The target was an amidohydrolase from a Deltaproteobacteria bacterium. Its site was a mostly helical surface, with adjoining loops, that mixed nonpolar and charged side chains.

Target: MRFFGRRRGRILGFGWSDPNLGIQKAKDEVKRCIDEFGFYGVKLNGAQNDYSIDDPKLRLPLVEEIAKAGKILALHVGADGYERTHPFRVGKIAKRLPELPILMVHMGGASFQDLSGAAIEIAGEHSNLTLIGSAIRSIPILRSIRALGASRVCFGSDTPFELMHVELAKYRALLEGEVMEAEKERILGGNIAWLFRLGP

Starting nanobody: QVQLVESGGGLVQPGGRLRLSCAASGFTVSDAYTQWYRQSPGTERELVAAIYKTLRFPDYGDSVKGRFTISRDNAKTTVYLEMNSLKPEDTATYYCSAWYRGDEYWGRGTQVTVSS

The predicted pose of the binder on its target:
Amino acid sequence: MRFFGRRRGRILGFGWSDPNLGIQKAKDEVKRCIDEFGFYGVKLNGAQNDYSIDDPKLRLPLVEEIAKAGKILALHVGADGYERTHPFRVGKIAKRLPELPILMVHMGGASFQDLSGAAIEIAGEHSNLTLIGSAIRSIPILRSIRALGASRVCFGSDTPFELMHVELAKYRALLEGEVMEAEKERILGGNIAWLFRLGP
Amino acid sequence: QVQLVESGGGLVQPGGRLRLSCAASGFTVSDAYTQWYRQSPGTERELVAAIYKTLRFPDYGDSVKGRFTISRDNAKTTVYLEMNSLKPEDTATYYCSAWYRGDEYWGRGTQVTVSS
């Protein structure tokens, strides 16, 4: 599940790395994603790759390489592998590396159960956390905006598992009358553009 | 030393109620995130309820929403799980866990059995 944005007709990508394949191999893939492919960051998914996102032996050294490169970390944060991807595990990373922008992909969802309360709580404690509202129920999205502000929440479609245009329509309907137009534009794209330093 | 001790489990009939307690020692419960999990033999552990520092948005498993309530008493250093309208599928070992200063702690669990 890779996150993408659009800029000047281009699709902007995130690299993927699995530290369970060896820490040096994972570090080499991070560098390759940044240097050779021009990716804006790296996504880690402990649920699909069977690892805890805050494991100090494997994940923290890799995350430090991403931070050292001045890039963005995207984490699968959901209930679908919740022991490994629990929102609280993000807090340890955020505290250790407060200058690292971190995207909490799915904001505690990706399953029938959701941990959106934990995601909101941890994001409230660490200003470098931003929630990506893909694969999550609608009410948690509104709760996140009210608790954290519109600058801390981003649209996400979970493409290709969901249809981009359908999820975008869902967000437009959800936000109607709930936020100001400037806030809506930030949630639908402006926040992610700012984080990636893409400019207007 | 951080410790969590669950109590209040037992045998109850369908439609009955129980109150589980998680007595915490070695830390301040208002500085921790506390959760209840449950597990039946041969199944994966599942989240039942979670309570956080701000108390704004507790989380509940979908199968228990509307029937179970998590709460915290700071003076007694205890987290509770009020369980109403109990069903046979609620039968499990219930575990308290806490996240405190970046570390995860678990109790030994208490058995809940819902049976005629």

All structures and binding outcomes were computed, not measured. Numbering is sequential along each chain and follows no antibody scheme. Initially, the binder's CDR1 and CDR2 converged on target Glu121 and Glu125, CDR3 lay against target Phe88 and Arg89, and the framework formed salt bridges with target Glu83 and Arg137.

## Mutant 1

Lys53→Pro/Arg56→Thr was predicted to impair binding, and gave no reliable pose. Binder Lys53 had formed a salt bridge with target Glu125 and a backbone hydrogen bond to Glu121, whereas binder Arg56 had no steady partner. Proline, lacking both charge and a backbone NH, may have broken both links.

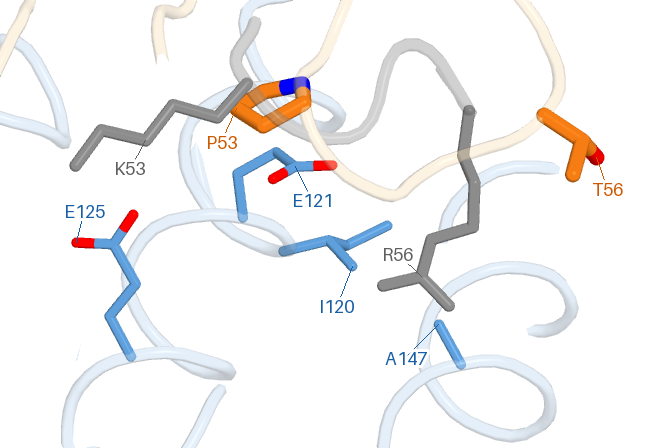
Lys53→Pro/Arg56→Thr, with old side chains gray, new ones orange, and target Ile120, Glu121, Glu125 and Ala147 blue. The close-ups each come from a single predicted structure, whose polar contacts are dashed; the discussion ignores those that don't recur across predictions.

## Mutant 2

Next to the best design so far, still the starting nanobody, Tyr52→His was predicted to bind about equally well and was not kept. Histidine preserved packing on target Gly117 and Glu121 but lost tyrosine's packing and hydrogen bond at Ala118. Binder Tyr33 gained contact with that alanine, perhaps compensating.

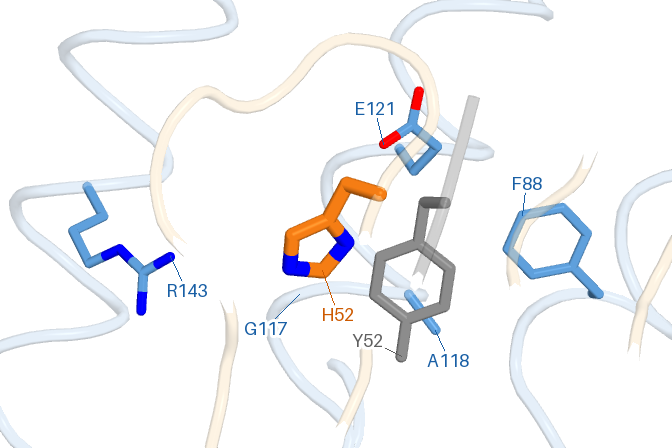
Tyr52→His with target Gly117, Ala118 and Glu121.

## Mutant 3

Modelled with the target, Tyr52→Val/Trp99→Tyr appeared a far weaker binder and could not be placed confidently. Binder Tyr52 had covered target Gly117, Ala118 and Glu121, and binder Trp99 had covered target Phe88 and Arg89. Shrinking both may have loosened two patches at once.

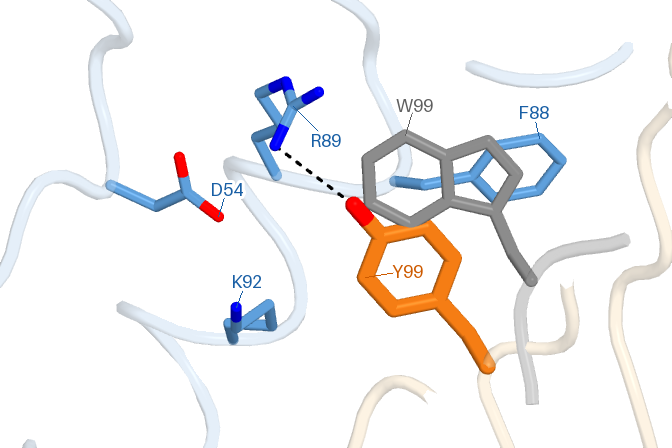
Trp99→Tyr with target Phe88, Arg89 and Lys92.

## Mutant 4

In the prediction, Arg56→Leu/Asp59→Arg seemed highly unfavorable to binding and left the pose uncertain. Of these CDR2 residues, Arg56 had no lasting contact and Asp59 only grazed target Gly117, so lost contacts did not explain the drop.

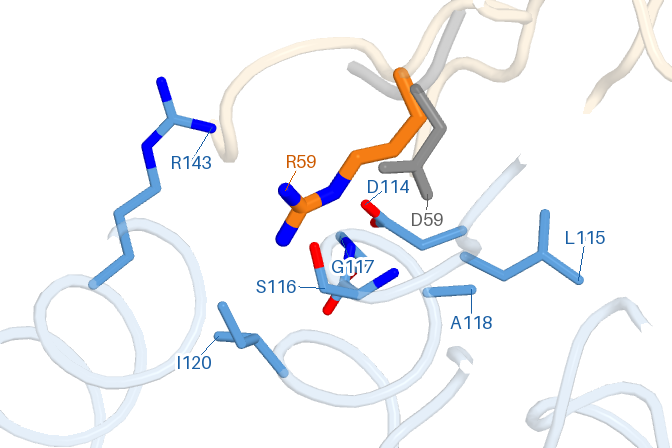
Asp59→Arg, overlaid on the earlier pose, with target Asp114, Gly117 and Arg143.

## Mutant 5

Tyr33→Arg/Asp59→Ala brought a large predicted impairment, with no dependable pose. In CDR1, Tyr33 had packed against target Phe88 and Glu121 and hydrogen-bonded to Glu125. Arginine may have suited this partly nonpolar spot poorly despite the nearby glutamates, although losing binder Asp59 could also have mattered.

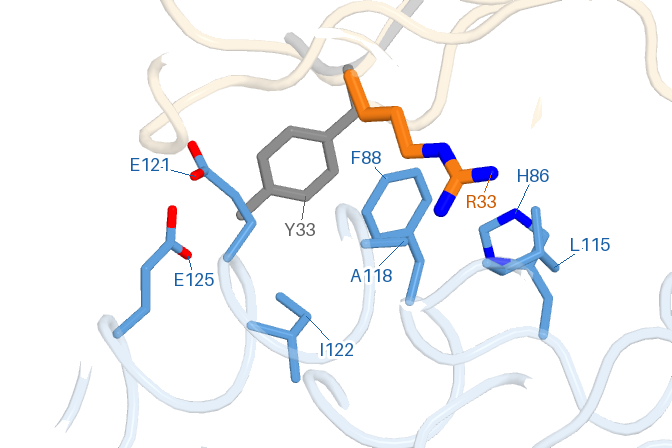
Tyr33→Arg, overlaid on the earlier pose, with target Phe88, Glu121 and Glu125.

## Mutant 6

Compared with the best design so far, Tyr52→Lys/Phe57→Ile was predicted to bind far worse, and its placement was unresolved. Both mutations removed CDR2 rings, one resting on the target helix around Ala118, the other brushing target Arg143. Flexible lysine may have replaced a flat packing surface poorly, but the effects were not separated.

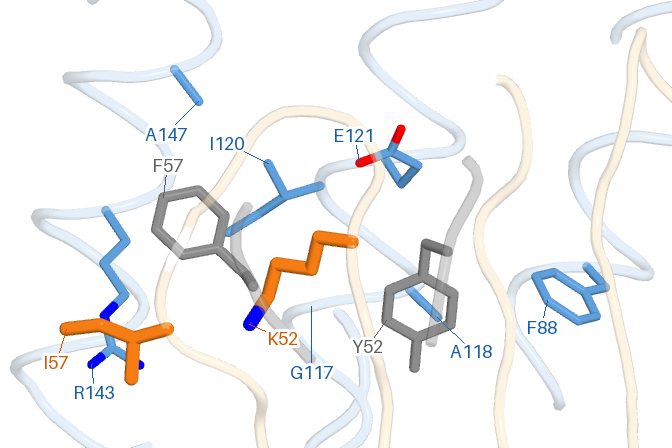
Tyr52→Lys/Phe57→Ile with target Gly117, Ala118, Glu121 and Arg143.

## Mutant 7

Modelled in the complex, Trp99→Val/Gly102→Leu appeared a stronger binder and became the best design so far. In CDR3, Val99 still packed on target Phe88 but no longer on Arg89. Where glycine had scarcely reached target Lys92, leucine lay against Gly91, Lys92 and Lys95, plausibly exploiting the lysines' nonpolar stems. Binder Glu104 also gained packing on target Phe88, while binder Tyr52 lost its hydrogen bond. Neither mutation was tested alone.

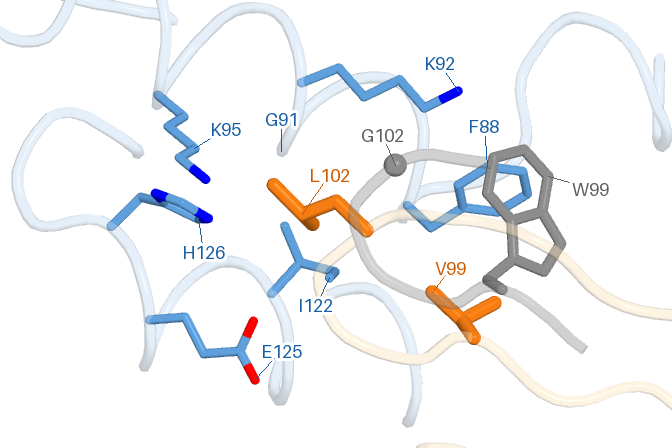
Trp99→Val/Gly102→Leu with target Phe88, Gly91, Lys92 and Lys95.

## Mutant 8

Added to that design, Gln35→His/Phe57→Gly seemed very unfavorable to predicted binding, and no trustworthy pose emerged. Binder Gln35 had hydrogen-bonded to target His86, and the backbone of binder Phe57 to target Arg143. Histidine may have missed glutamine's bonding geometry, or glycine may have slackened CDR2.

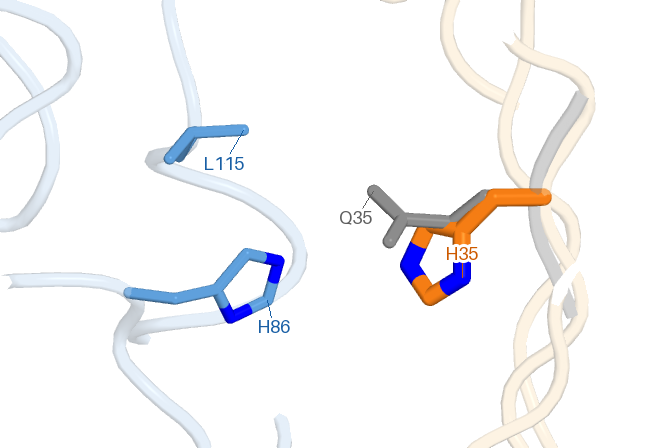
Gln35→His, overlaid on the earlier pose, with target His86 and Leu115.

## Mutant 9

Leu55→Trp was computed to be a probable impairment. At this CDR2 position, tryptophan kept leucine's contacts with target Gly117 and Ile120, reached Arg143 and Ala147, and added a backbone hydrogen bond to Glu121. Binder Tyr52 regained its hydrogen bond but stopped packing on target Glu121. The added contacts left the decline unexplained, unless the bulky ring disturbed its neighbors.

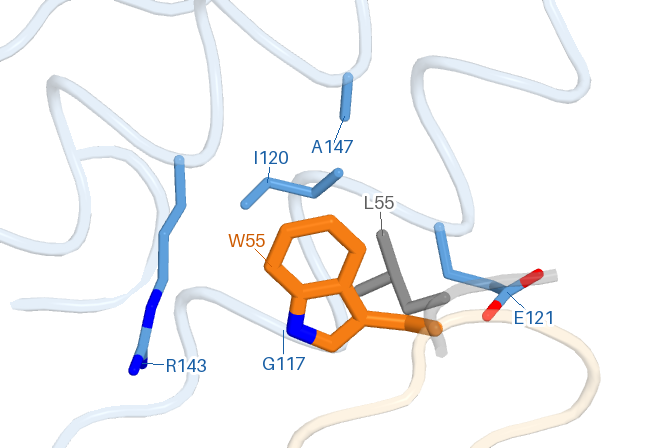
Leu55→Trp with target Gly117, Ile120, Arg143 and Ala147.

## Mutant 10

Next to the best design so far, Tyr52→Ser was predicted to bind far worse, without a settled pose. Serine was probably too small to cover target Gly117, Ala118 and Glu121. Given the earlier tolerance of histidine, this suggested that a ring mattered here.

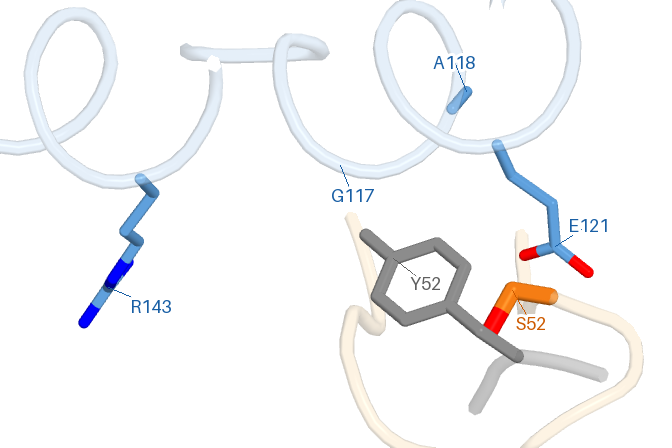
Tyr52→Ser with target Gly117, Ala118 and Glu121.

## Mutant 11

The modelled Ala50→Gly/Leu55→Tyr mutant was seemingly a stronger binder and was carried forward. Binder position 50 made no steady contact before or after. Tyrosine extended leucine's packing on target Gly117 and Ile120 to Glu121 and Ala147, adding a backbone hydrogen bond to Glu121. Binder Asp59 gained packing on target Leu115 and Gly117, and binder Tyr33 traded target His86 for Glu121. Tyrosine may have fitted better than the larger tryptophan, though the glycine could have contributed.

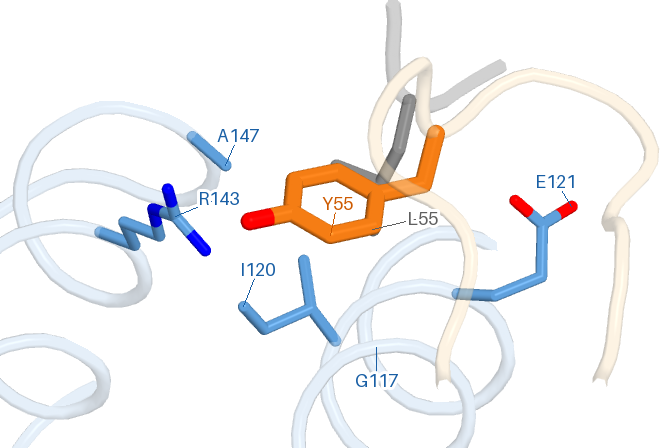
Leu55→Tyr with target Gly117, Ile120, Glu121 and Ala147.

## Mutant 12

Placed in the updated design, Val99→Asp seemed strongly unfavorable to modelled binding, leaving no convincing pose. Valine had touched target Phe88 only lightly, so the likelier cost was stripping water from a charged group beside that nonpolar ring.

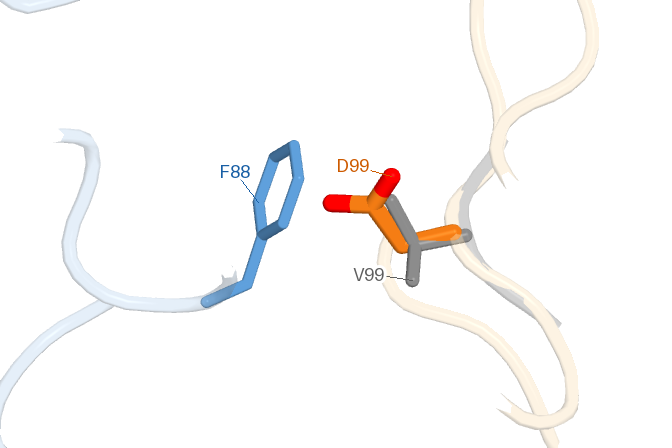
Val99→Asp, overlaid on the earlier pose, with target Phe88.

## Mutant 13

For Asp103→Leu, the prediction was a large impairment. This CDR3 aspartate had only skimmed target Lys92, and leucine found no steady partner. The contacts did not explain so large an effect; longer-range charge attraction or loop shape might.

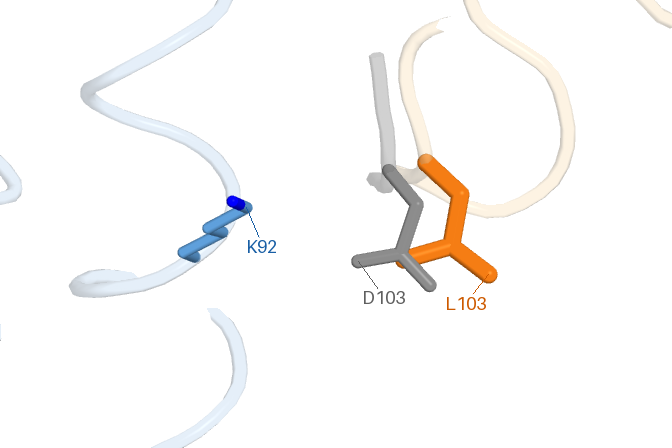
Asp103→Leu with target Lys92.

## Mutant 14

Against the best design so far, the double reversion Tyr55→Leu/Leu102→Gly was predicted to bind worse. Binder Leu55 held none of tyrosine's contacts, and binder Gly102 merely brushed target Lys92 instead of spanning Gly91, Lys92 and Lys95. At least one of the larger side chains therefore appeared useful.

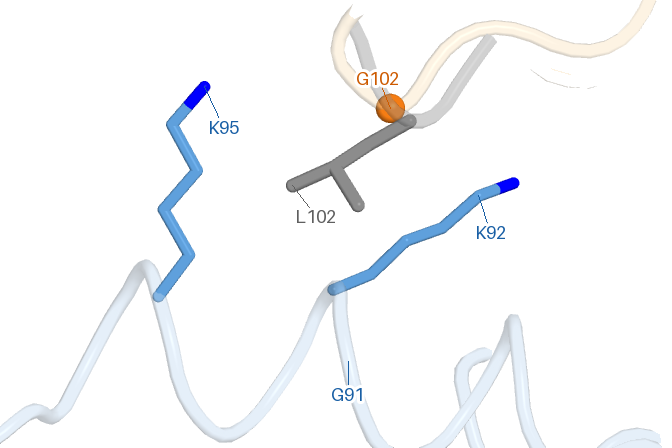
Leu102→Gly with target Gly91, Lys92 and Lys95.

## Mutant 15

Modelled on the target, Tyr33→Met appeared a stronger binder and became the best design so far. Methionine gave up tyrosine's contacts with target Phe88 and Glu125, hydrogen bond included, but kept Glu121 and Ile122 and added Ala118. A flexible, uncharged chain may have fitted this helix face better. Binder Lys53 and Tyr55 gained packing on target Glu121 and Arg143, respectively, while binder Asp59 lost packing on target Gly117 and a hydrogen bond to the Ala118 backbone.

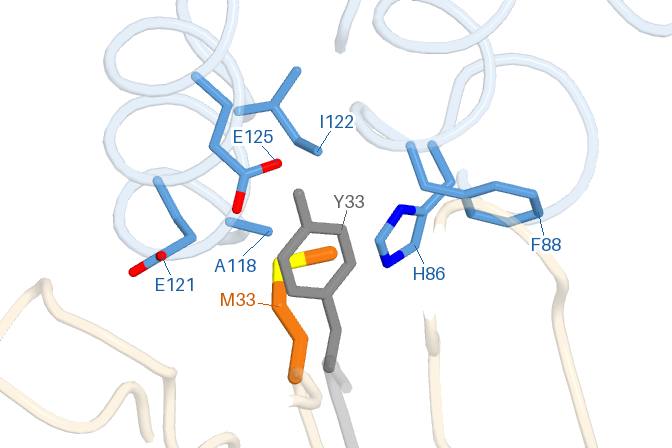
Tyr33→Met with target Phe88, Ala118, Glu121, Ile122 and Glu125.

## Mutant 16

In that design, Tyr52→Arg/Asp59→Glu seemed highly unfavorable to computed binding and could not be positioned reliably. Arginine removed the ring lying on target Gly117, Ala118 and Glu121. Binder Asp59 had hydrogen-bonded to the backbone of target Gly117, close to Asp114, so the longer glutamate may also have broken that bond or increased repulsion.

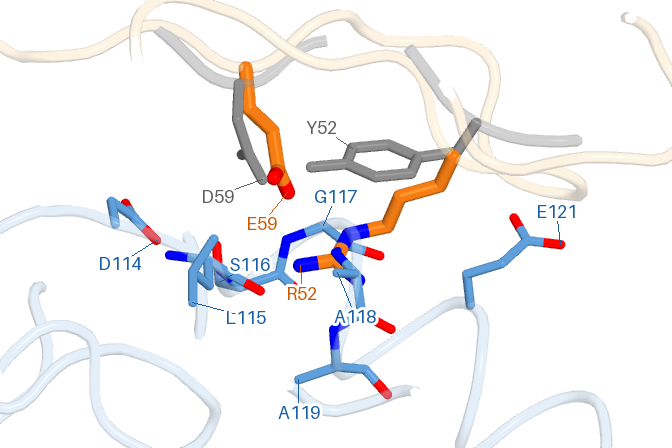
Tyr52→Arg/Asp59→Glu, overlaid on the earlier pose, with target Asp114, Gly117, Ala118 and Glu121.

## Resulting design

The overall best design carried Tyr33→Met/Ala50→Gly/Leu55→Tyr/Trp99→Val/Gly102→Leu and was predicted, with a confidently modelled interface, to bind far better than the start.

Final nanobody: QVQLVESGGGLVQPGGRLRLSCAASGFTVSDAMTQWYRQSPGTERELVAGIYKTYRFPDYGDSVKGRFTISRDNAKTTVYLEMNSLKPEDTATYYCSAVYRLDEYWGRGTQVTVSS

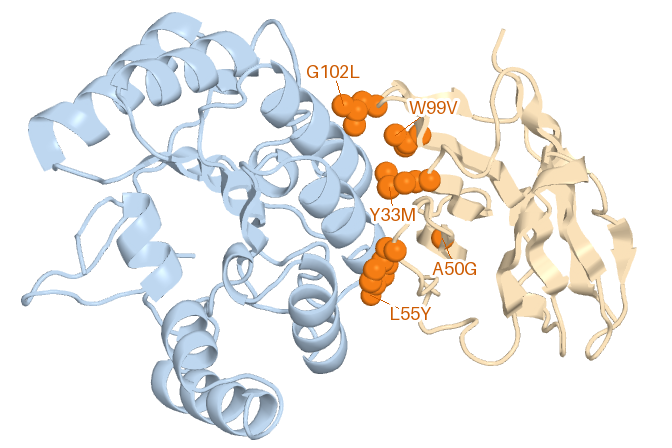
The final complex, with the target pale blue, the binder pale orange and the changed side chains as orange spheres.

The predictions favored close packing on the target helix from Gly117 to Glu125, using a flexible nonpolar chain at binder position 33, a ring at 52 and tyrosine at 55, the last tested only alongside Gly50. In CDR3, they favored valine at 99 against target Phe88, together with leucine at 102 against target Gly91, Lys92 and Lys95. The best model retained polar links from binder Gln35, Lys53, Thr54 and Glu104 to target His86, Glu125, Glu121 and Arg89, respectively, as well as the framework salt bridges.

At binder positions, the predictions argued against serine at 52, tryptophan at 55, aspartate at 99 and leucine at 103. They also disfavored other ringless residues at 52 and the replacements tried for Gln35, Lys53, Arg56, Phe57 and Asp59, although that evidence came only from paired mutations.